The target is the molybdopterin synthase sulfur carrier subunit from Nocardioides.

Target sequence: MNETEVIRVRYWAAARSAAGVAEETVAVPGPVSLTALREELLARHPDGRLGDVVKVCSVLVGDRPVSSGDPAEVVVRPGETVEFLPPFAGG

Starting antibody Fv, each chain numbered sequentially: VH: QVQLQESGPGLVKPSETLSLTCTVSGFSISDDLWHWVRQAPGKGLEWLGVIYYRGITSYNTPFTSRLTISVDTSKNQFSLKLSSVTAADTAVYYCAREDDDGALHWGQGTLVTVSS VL: EIVLTQSPDFQSVTPKEKVTITCRASQSVSDFLHWYQQKPDQSPKLLIKHATTLESGIPSRFSGSGSGTDFTLTINSLEAEDAATYYCQQTLSTPVTFGQGTKLEIK

Predicted starting complex, target first:
Amino acid sequence: MNETEVIRVRYWAAARSAAGVAEETVAVPGPVSLTALREELLARHPDGRLGDVVKVCSVLVGDRPVSSGDPAEVVVRPGETVEFLPPFAGG
Amino acid sequence: QVQLQESGPGLVKPSETLSLTCTVSGFSISDDLWHWVRQAPGKGLEWLGVIYYRGITSYNTPFTSRLTISVDTSKNQFSLKLSSVTAADTAVYYCAREDDDGALHWGQGTLVTVSS
Amino acid sequence: EIVLTQSPDFQSVTPKEKVTITCRASQSVSDFLHWYQQKPDQSPKLLIKHATTLESGIPSRFSGSGSGTDFTLTINSLEAEDAATYYCQQTLSTPVTFGQGTKLEIK
Repeated sequence: MNETEVIRVRYWAAARSAAGVAEETVAVPGPVSLTALREELLARHPDGRLGDVVKVCSVLVGDRPVSSGDPAEVVVRPGETVEFLPPFAGG
Repeated sequence: QVQLQESGPGLVKPSETLSLTCTVSGFSISDDLWHWVRQAPGKGLEWLGVIYYRGITSYNTPFTSRLTISVDTSKNQFSLKLSSVTAADTAVYYCAREDDDGALHWGQGTLVTVSS
Repeated sequence: EIVLTQSPDFQSVTPKEKVTITCRASQSVSDFLHWYQQKPDQSPKLLIKHATTLESGIPSRFSGSGSGTDFTLTINSLEAEDAATYYCQQTLSTPVTFGQGTKLEIK
């Protein structure tokens, strides 16, 4: 499998501190929901700090910001990068 | 060790645009988040905004109509433009790097005076 | 917007004494609270990050404690060079906010 079989995850600011790494990859067999991706990431970081931070993050999937809609309806495809950024909208 | 150097005119006329550049050395601008903060003489710290190297910004509410922060990754620089300045915009302007823990590392600051 | 309120605004202090500065957040910032020291005509200098972690090169007389909404910066045996203004700062959300500052002067 090549780059299209993984999702790259990048963390910024509080999310980076909580994750303890700047980035990681998640091997996936196909498209996944943002909710499922977050569950996998939280399982990798069990101390609970990442869970608290990602609840308030702005999320970027590829080049596009994720709206405040239901994360279960946000699809992330293999080969895409997901970025967890500080809240960008007046906290 | 991080080096952040603010540069730009120290004197700006009212109603004109204040323009500053922060030159970053020791780090790639694509590795962190980059802030502008100012401090009026004798006053506290006032956050202006932050930029992510791919161009996404967040500005403090009072500045949303006048402030533009931009990045030039090829020069390892980020910049500030503040339009329609008044004497109230006289301050020391700091650029800053947000580290992995979310803490700021500050440039030396540059005083900008708005005066006729 | 998360408001940070420091106390006291000003304190005149005696060398060798313990000094405590507080920072209260209007809503939880978890441990994403940092402390800075600013001497006259200088840039702010990072002292404490993540509420409790001493930055490299900062004397061990400085310490931080707290989580959530209530935070404390402590100088356990004040030195004359510690006369400065101290700011707390949260980075959990934007807008990034600072406390109003606490100025320490030597008696």

All structures and binding effects described here are computed, not measured.

## Round 1

What happens on changing heavy aspartate 31 to tyrosine?

The calculation disfavors it. In CDR-H1, Asp31 hydrogen bonds through its backbone to target Arg16. Tyrosine could do the same, so that contact alone does not explain the result, and the variant's placement is uncertain. The starting design remains the template.

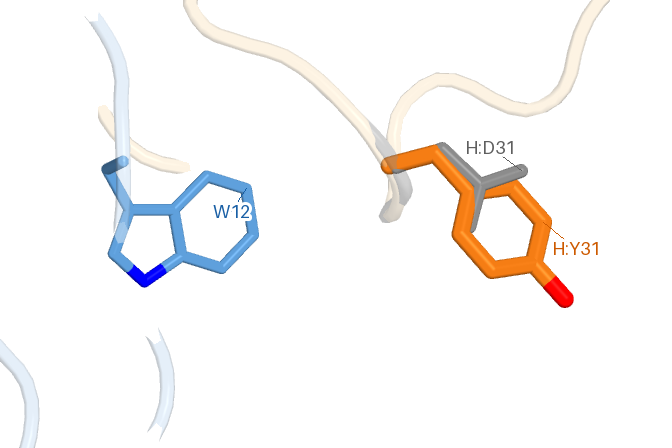
Heavy aspartate 31 to tyrosine near target Trp12, with the old side chain gray, the new one orange and the target blue. Throughout, dashed lines are the polar contacts of just the one model drawn; the text goes by what most predictions agree on, which may be fewer bonds.

## Round 2

How do heavy isoleucine 56 to leucine, heavy glutamate 98 to aspartate and light serine 30 to tyrosine fare together?

They outperform in silico and enter the template. Light Tyr30 rests against target Asp52, where serine had no lasting partner. Heavy Leu56 keeps target Phe88 but leaves Leu60, the shorter heavy Asp98 only grazes target Ala13, and heavy Asp100 loses its backbone bond to target Ser17. The new aromatic contact may outweigh these losses, though no mutation is tested separately.

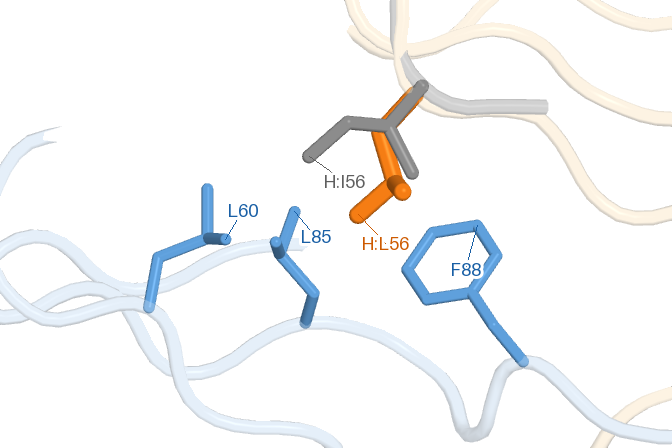
Heavy isoleucine 56 to leucine, with target Leu60, Leu85 and Phe88.

## Round 3

What about heavy tyrosine 53 to leucine, light aspartate 31 to glutamate and light serine 93 to lysine?

The set is predicted to be very damaging. In the template, heavy Tyr53 lies against target Trp12 and hydrogen bonds to Arg10, light Asp31 pairs with target Arg49, and light Ser93 meets target Pro87. Leucine lacks tyrosine's ring and hydroxyl, a plausible cost, but no dependable structure shows what follows.

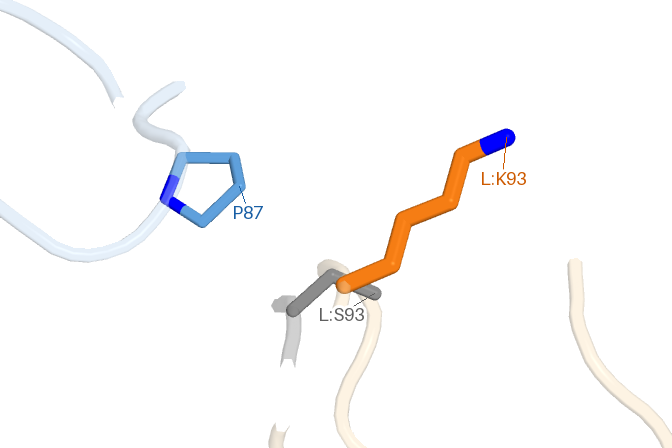
Light serine 93 to lysine beside target Pro87.

## Round 4

What comes of heavy aspartate 31 to phenylalanine, heavy aspartate 101 to glutamine and light aspartate 31 to glutamate?

They underperform badly in silico, leaving the binding geometry unresolved. The heavy mutations remove two negative charges near target Arg16 and Ser17. Light Glu31 keeps its charge, but its extra length might strain the salt bridge to target Arg49.

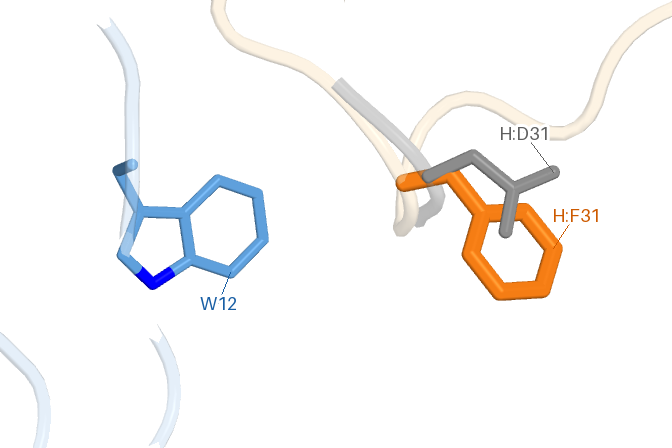
Heavy aspartate 31 to phenylalanine near target Trp12.

## Round 5

How does the calculation treat heavy aspartate 31 to tyrosine, heavy tyrosine 52 to alanine and light serine 93 to asparagine?

It strongly disfavors them and cannot place the variant reliably. Tyr52, in CDR-H2, nestles among target Trp12, Leu60 and Leu85 while hydrogen bonding to Glu83. Alanine can fill neither role, which probably compounds the penalty already seen for heavy Tyr31.

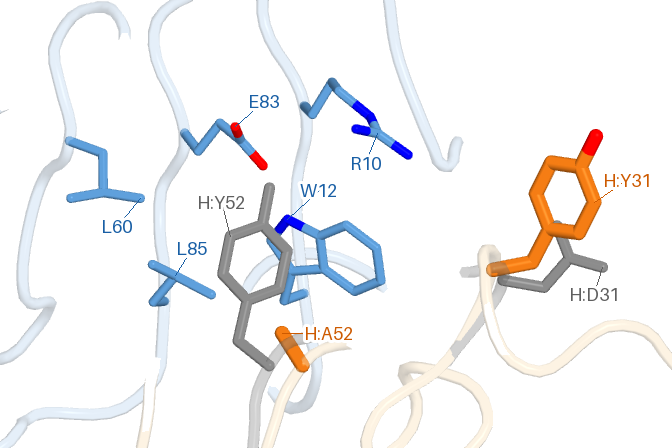
Heavy tyrosine 52 to alanine and aspartate 31 to tyrosine, overlaid on the template's pose, with target Arg10, Trp12, Leu60, Glu83 and Leu85.

## Round 6

What is the effect of heavy tyrosine 59 to arginine?

It is predicted to be tolerated, with essentially no change, and the template keeps tyrosine. Neither side chain steadily engages the target from this CDR-H2 position, which likely explains the indifference.

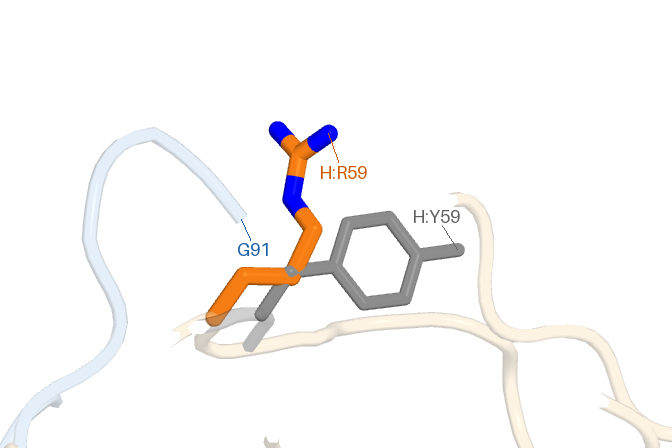
Heavy tyrosine 59 to arginine, with target Gly91.

## Round 7

What follows from heavy leucine 56 to valine plus light tyrosine 30 to histidine?

The pair underperforms in silico. Heavy Leu56 contacts target Phe88, and light Tyr30 contacts target Asp52. The smaller replacements may fall short of those partners, although the modelled complex is too uncertain to tell.

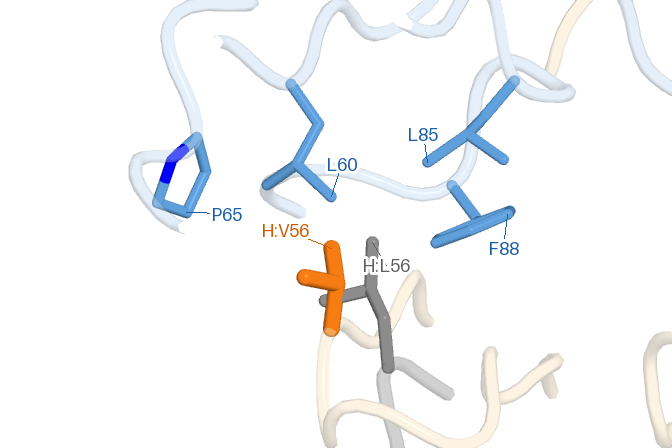
Heavy leucine 56 to valine, with target Leu60, Pro65, Leu85 and Phe88.

## Round 8

How do heavy serine 30 to glutamate, heavy aspartate 100 to tryptophan and light phenylalanine 32 to glutamate perform?

They are strongly disfavored by the calculation, and no clear arrangement emerges. Replacing heavy Asp100 removes a salt bridge to target Arg16. Light Phe32 covers target Ala14 and Val53, a nonpolar patch where burying a carboxylate is probably costly.

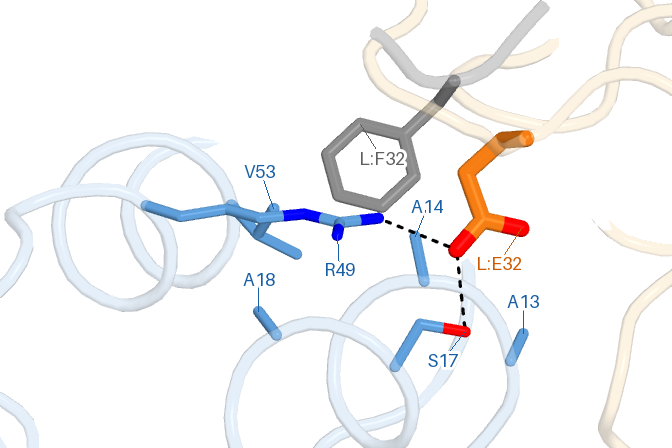
Light phenylalanine 32 to glutamate among target residues including Ala14, Arg49 and Val53.

## Round 9

What about heavy leucine 56 to tyrosine, light phenylalanine 32 to valine and light threonine 91 to tyrosine?

Together they are predicted to be highly damaging. Light Val32 would cover less of target Ala14 and Val53, while the tyrosines might crowd target Phe88 and Ala14. This is inferred from the template, since the variant has no trustworthy pose.

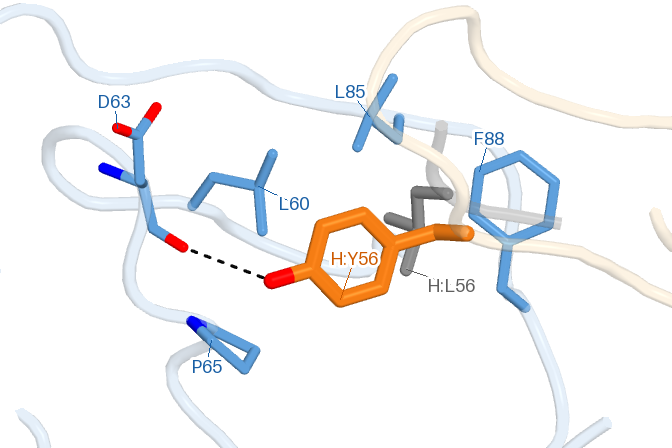
Heavy leucine 56 to tyrosine, with target Leu60, Asp63, Pro65, Leu85 and Phe88.

## Round 10

What happens with heavy serine 30 to threonine and light valine 96 to tyrosine?

The calculation favors the pair, and both join the template. Heavy Thr30 brushes target Arg10 and Trp12 just as serine did. Light Tyr96, in CDR-L3, just reaches target Ala13 and Pro86, where valine made no regular contact. It may fill spare room, but such faint contacts do not settle the cause.

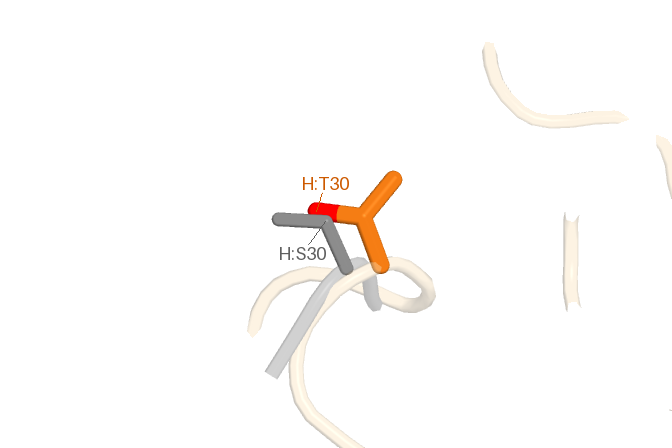
Heavy serine 30 to threonine, with no target residue close enough to draw.

## Round 11

How do heavy threonine 30 to serine, heavy tyrosine 52 to asparagine and heavy aspartate 98 to asparagine fare?

They underperform severely in silico, without a well-defined complex. Heavy Tyr52 now touches target Phe88 besides its earlier partners, and asparagine probably cannot span that hydrophobic surface. Neutralizing heavy Asp98, which sits against target Ala13, may also contribute.

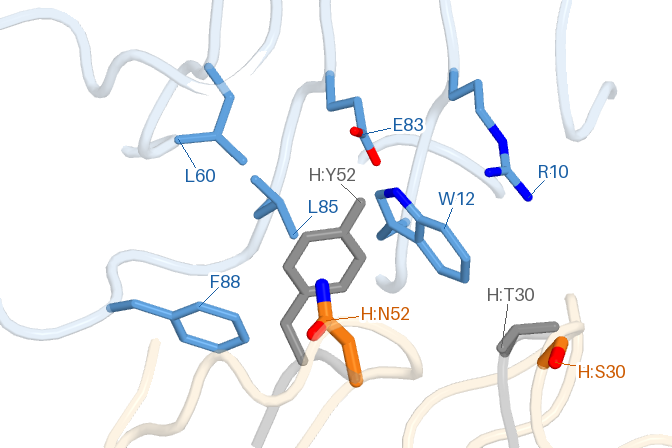
Heavy tyrosine 52 to asparagine and threonine 30 to serine, with target Arg10, Trp12, Leu60, Glu83, Leu85 and Phe88.

## Round 12

What comes of heavy isoleucine 51 to tyrosine with light aspartate 31 to serine?

This combination is heavily disfavored by the calculation. Light Ser31 cannot keep the salt bridge to target Arg49. Heavy Ile51 only skims target Phe88, but a larger ring could disturb CDR-H2. With the docking uncertain, either explanation remains open.

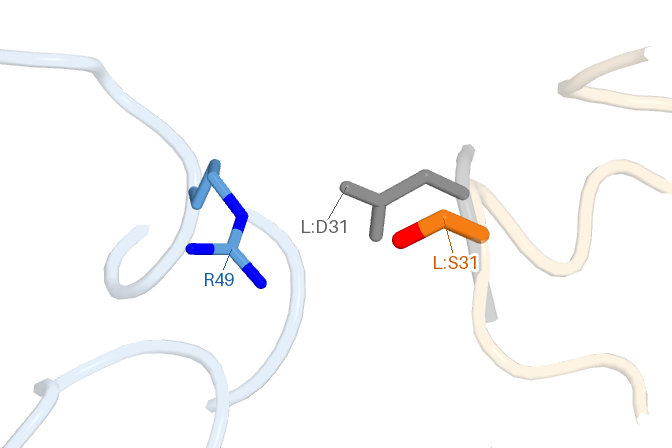
Light aspartate 31 to serine beside target Arg49.

## Round 13

What is the effect of heavy aspartate 32 to tryptophan, heavy tyrosine 52 to isoleucine and heavy aspartate 100 to serine?

Severe damage is predicted, and no convincing orientation is found. Both aspartates engage target Arg16, heavy Asp32 by a salt bridge, so that arginine loses two acidic neighbours. Heavy Ile52 stays hydrophobic but lacks a hydroxyl for target Glu83. Each loss could matter.

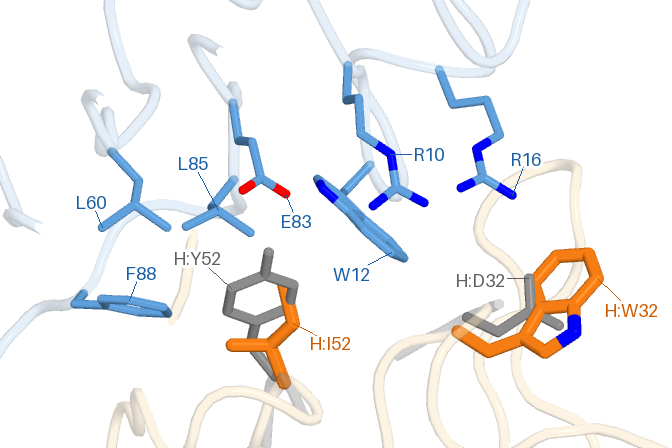
Heavy tyrosine 52 to isoleucine and aspartate 32 to tryptophan, with target residues including Trp12, Arg16 and Glu83.

## Round 14

What happens on changing heavy alanine 103 to phenylalanine?

It is predicted to be highly advantageous and is carried into the template. Neither residue makes steady contact with the target, yet the rest of CDR-H3 gains some. Heavy Asp100 now presses against target Ala13 and hydrogen bonds to its backbone, while heavy Asp101 hydrogen bonds to target Ser17. The ring may act indirectly, bracing the loop in a shape that presents these aspartates.

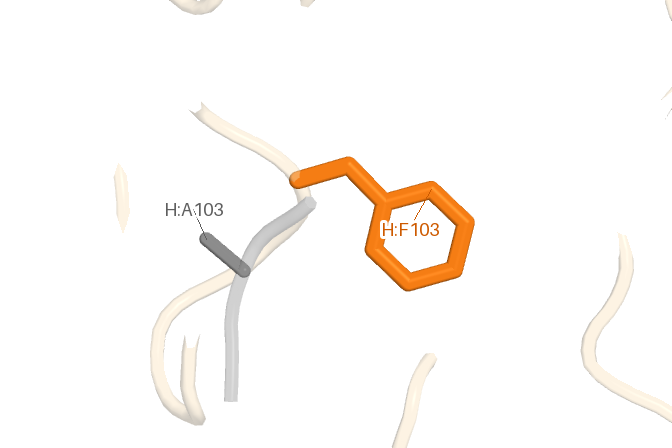
Heavy alanine 103 to phenylalanine, with no target residue near enough to show.

## Round 15

How do heavy aspartate 100 to tryptophan, light histidine 50 to aspartate and light threonine 94 to phenylalanine perform?

They underperform in silico, despite new contacts. Light Asp50 keeps a hydrogen bond to target Ser17 and adds a salt bridge to Arg49. Heavy Trp100 spreads over target Arg16, Gly20 and Val21, and light Phe94 over target Pro86 through Phe88. However, heavy Asp100's salt bridge disappears, as do hydrogen bonds to the target backbone at Ala13 and Pro87 and from heavy Asp101 to target Ser17. The added packing apparently does not repay those polar losses.

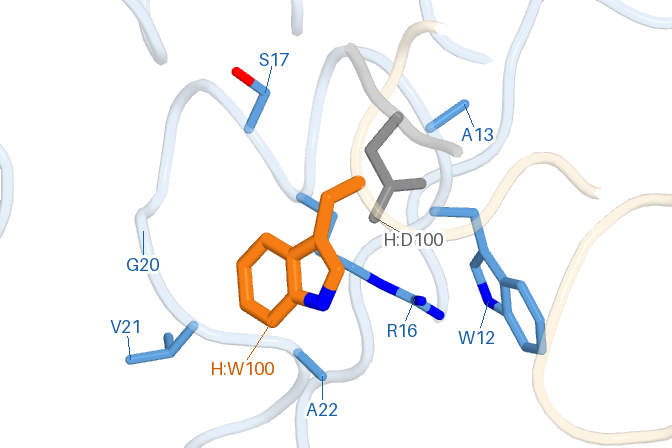
Heavy aspartate 100 to tryptophan, with target residues including Ala13, Arg16, Gly20 and Val21.

## Round 16

What about heavy leucine 33 to phenylalanine with heavy aspartate 101 to serine?

The calculation strongly disfavors them and leaves the fit in doubt. Heavy Leu33 sits against target Trp12 and Pro86, where a ring may be too bulky. Heavy Ser101 may be too short to preserve the hydrogen bond to target Ser17.

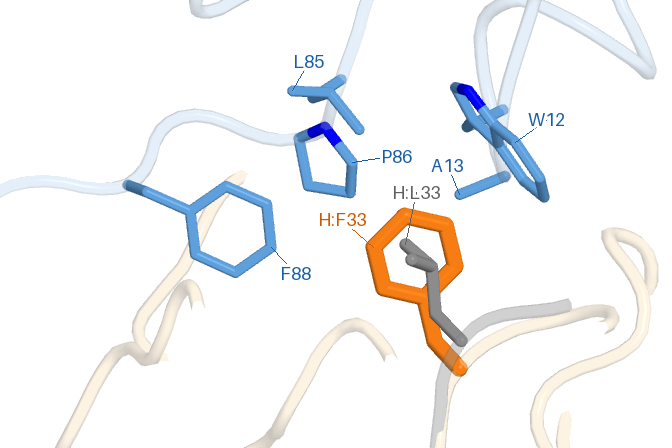
Heavy leucine 33 to phenylalanine, with target Trp12, Ala13, Leu85, Pro86 and Phe88.

## Round 17

What follows from heavy aspartate 31 to tyrosine, light aspartate 31 to phenylalanine and light tyrosine 96 to phenylalanine?

They are predicted to be very damaging. Heavy Tyr31 retains the backbone bond to target Arg16, and light Phe96 settles against target Pro86, but light Phe31 forfeits the salt bridge to target Arg49. Although heavy Asp99 and Asp101 gain contacts, heavy Asp100 loses its hold on target Ala13 and its salt bridge to Arg16. Breaking two charge pairs is a plausible cause.

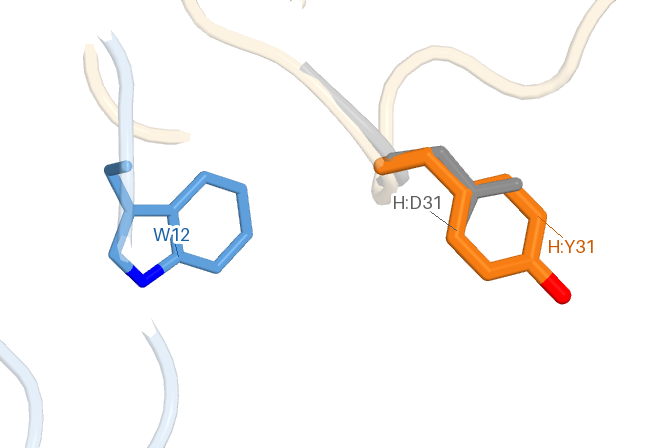
Heavy aspartate 31 to tyrosine beside target Trp12.

## Which design comes out on top?

The template from round 14 does, far outperforming the start in silico with a confidently predicted interface. It carries heavy Thr30, Leu56, Asp98 and Phe103, plus light Tyr30 and Tyr96.

Its sequence: VH: QVQLQESGPGLVKPSETLSLTCTVSGFSITDDLWHWVRQAPGKGLEWLGVIYYRGLTSYNTPFTSRLTISVDTSKNQFSLKLSSVTAADTAVYYCARDDDDGFLHWGQGTLVTVSS VL: EIVLTQSPDFQSVTPKEKVTITCRASQSVYDFLHWYQQKPDQSPKLLIKHATTLESGIPSRFSGSGSGTDFTLTINSLEAEDAATYYCQQTLSTPYTFGQGTKLEIK

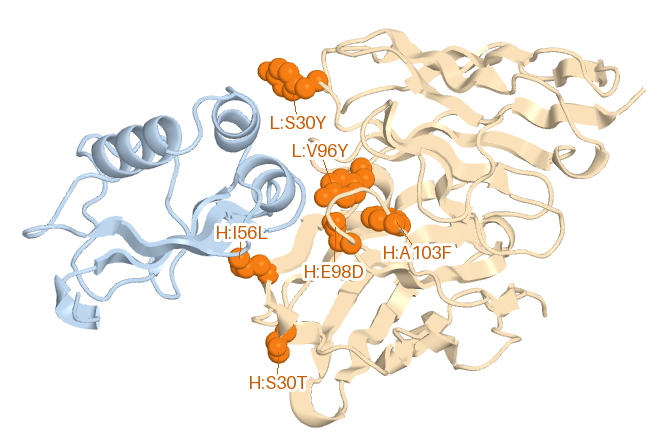
The whole final complex, with the target pale blue, the binder pale orange and side chains that differ from the start as orange spheres.

## What does this target want from a binder?

The predictions favor aspartates facing its arginines: heavy Asp32 and Asp100 at target Arg16, and light Asp31 at target Arg49. They favor aromatic heavy Tyr52 and Tyr53, with aliphatic heavy Leu33 and Leu56, over the target surface formed by Trp12, Leu60, Leu85 and Phe88, and light Phe32 over target Ala14 and Val53. Small hydroxyl residues, heavy Ser58 and light Thr94, suit the backbone of target Pro87, while heavy Asp101 and light His50 supply hydrogen bonds to target Ser17.

Most of these preferences are inferred from combined mutations. The only isolated gain is heavy Phe103, which seems to support CDR-H3 without contacting the target, and tyrosines at light 30 and 96 also appear in favored sets. The predictions argue against tyrosine at heavy 31, shrinking the central aromatics, or trading salt bridges and hydrogen bonds for bulk.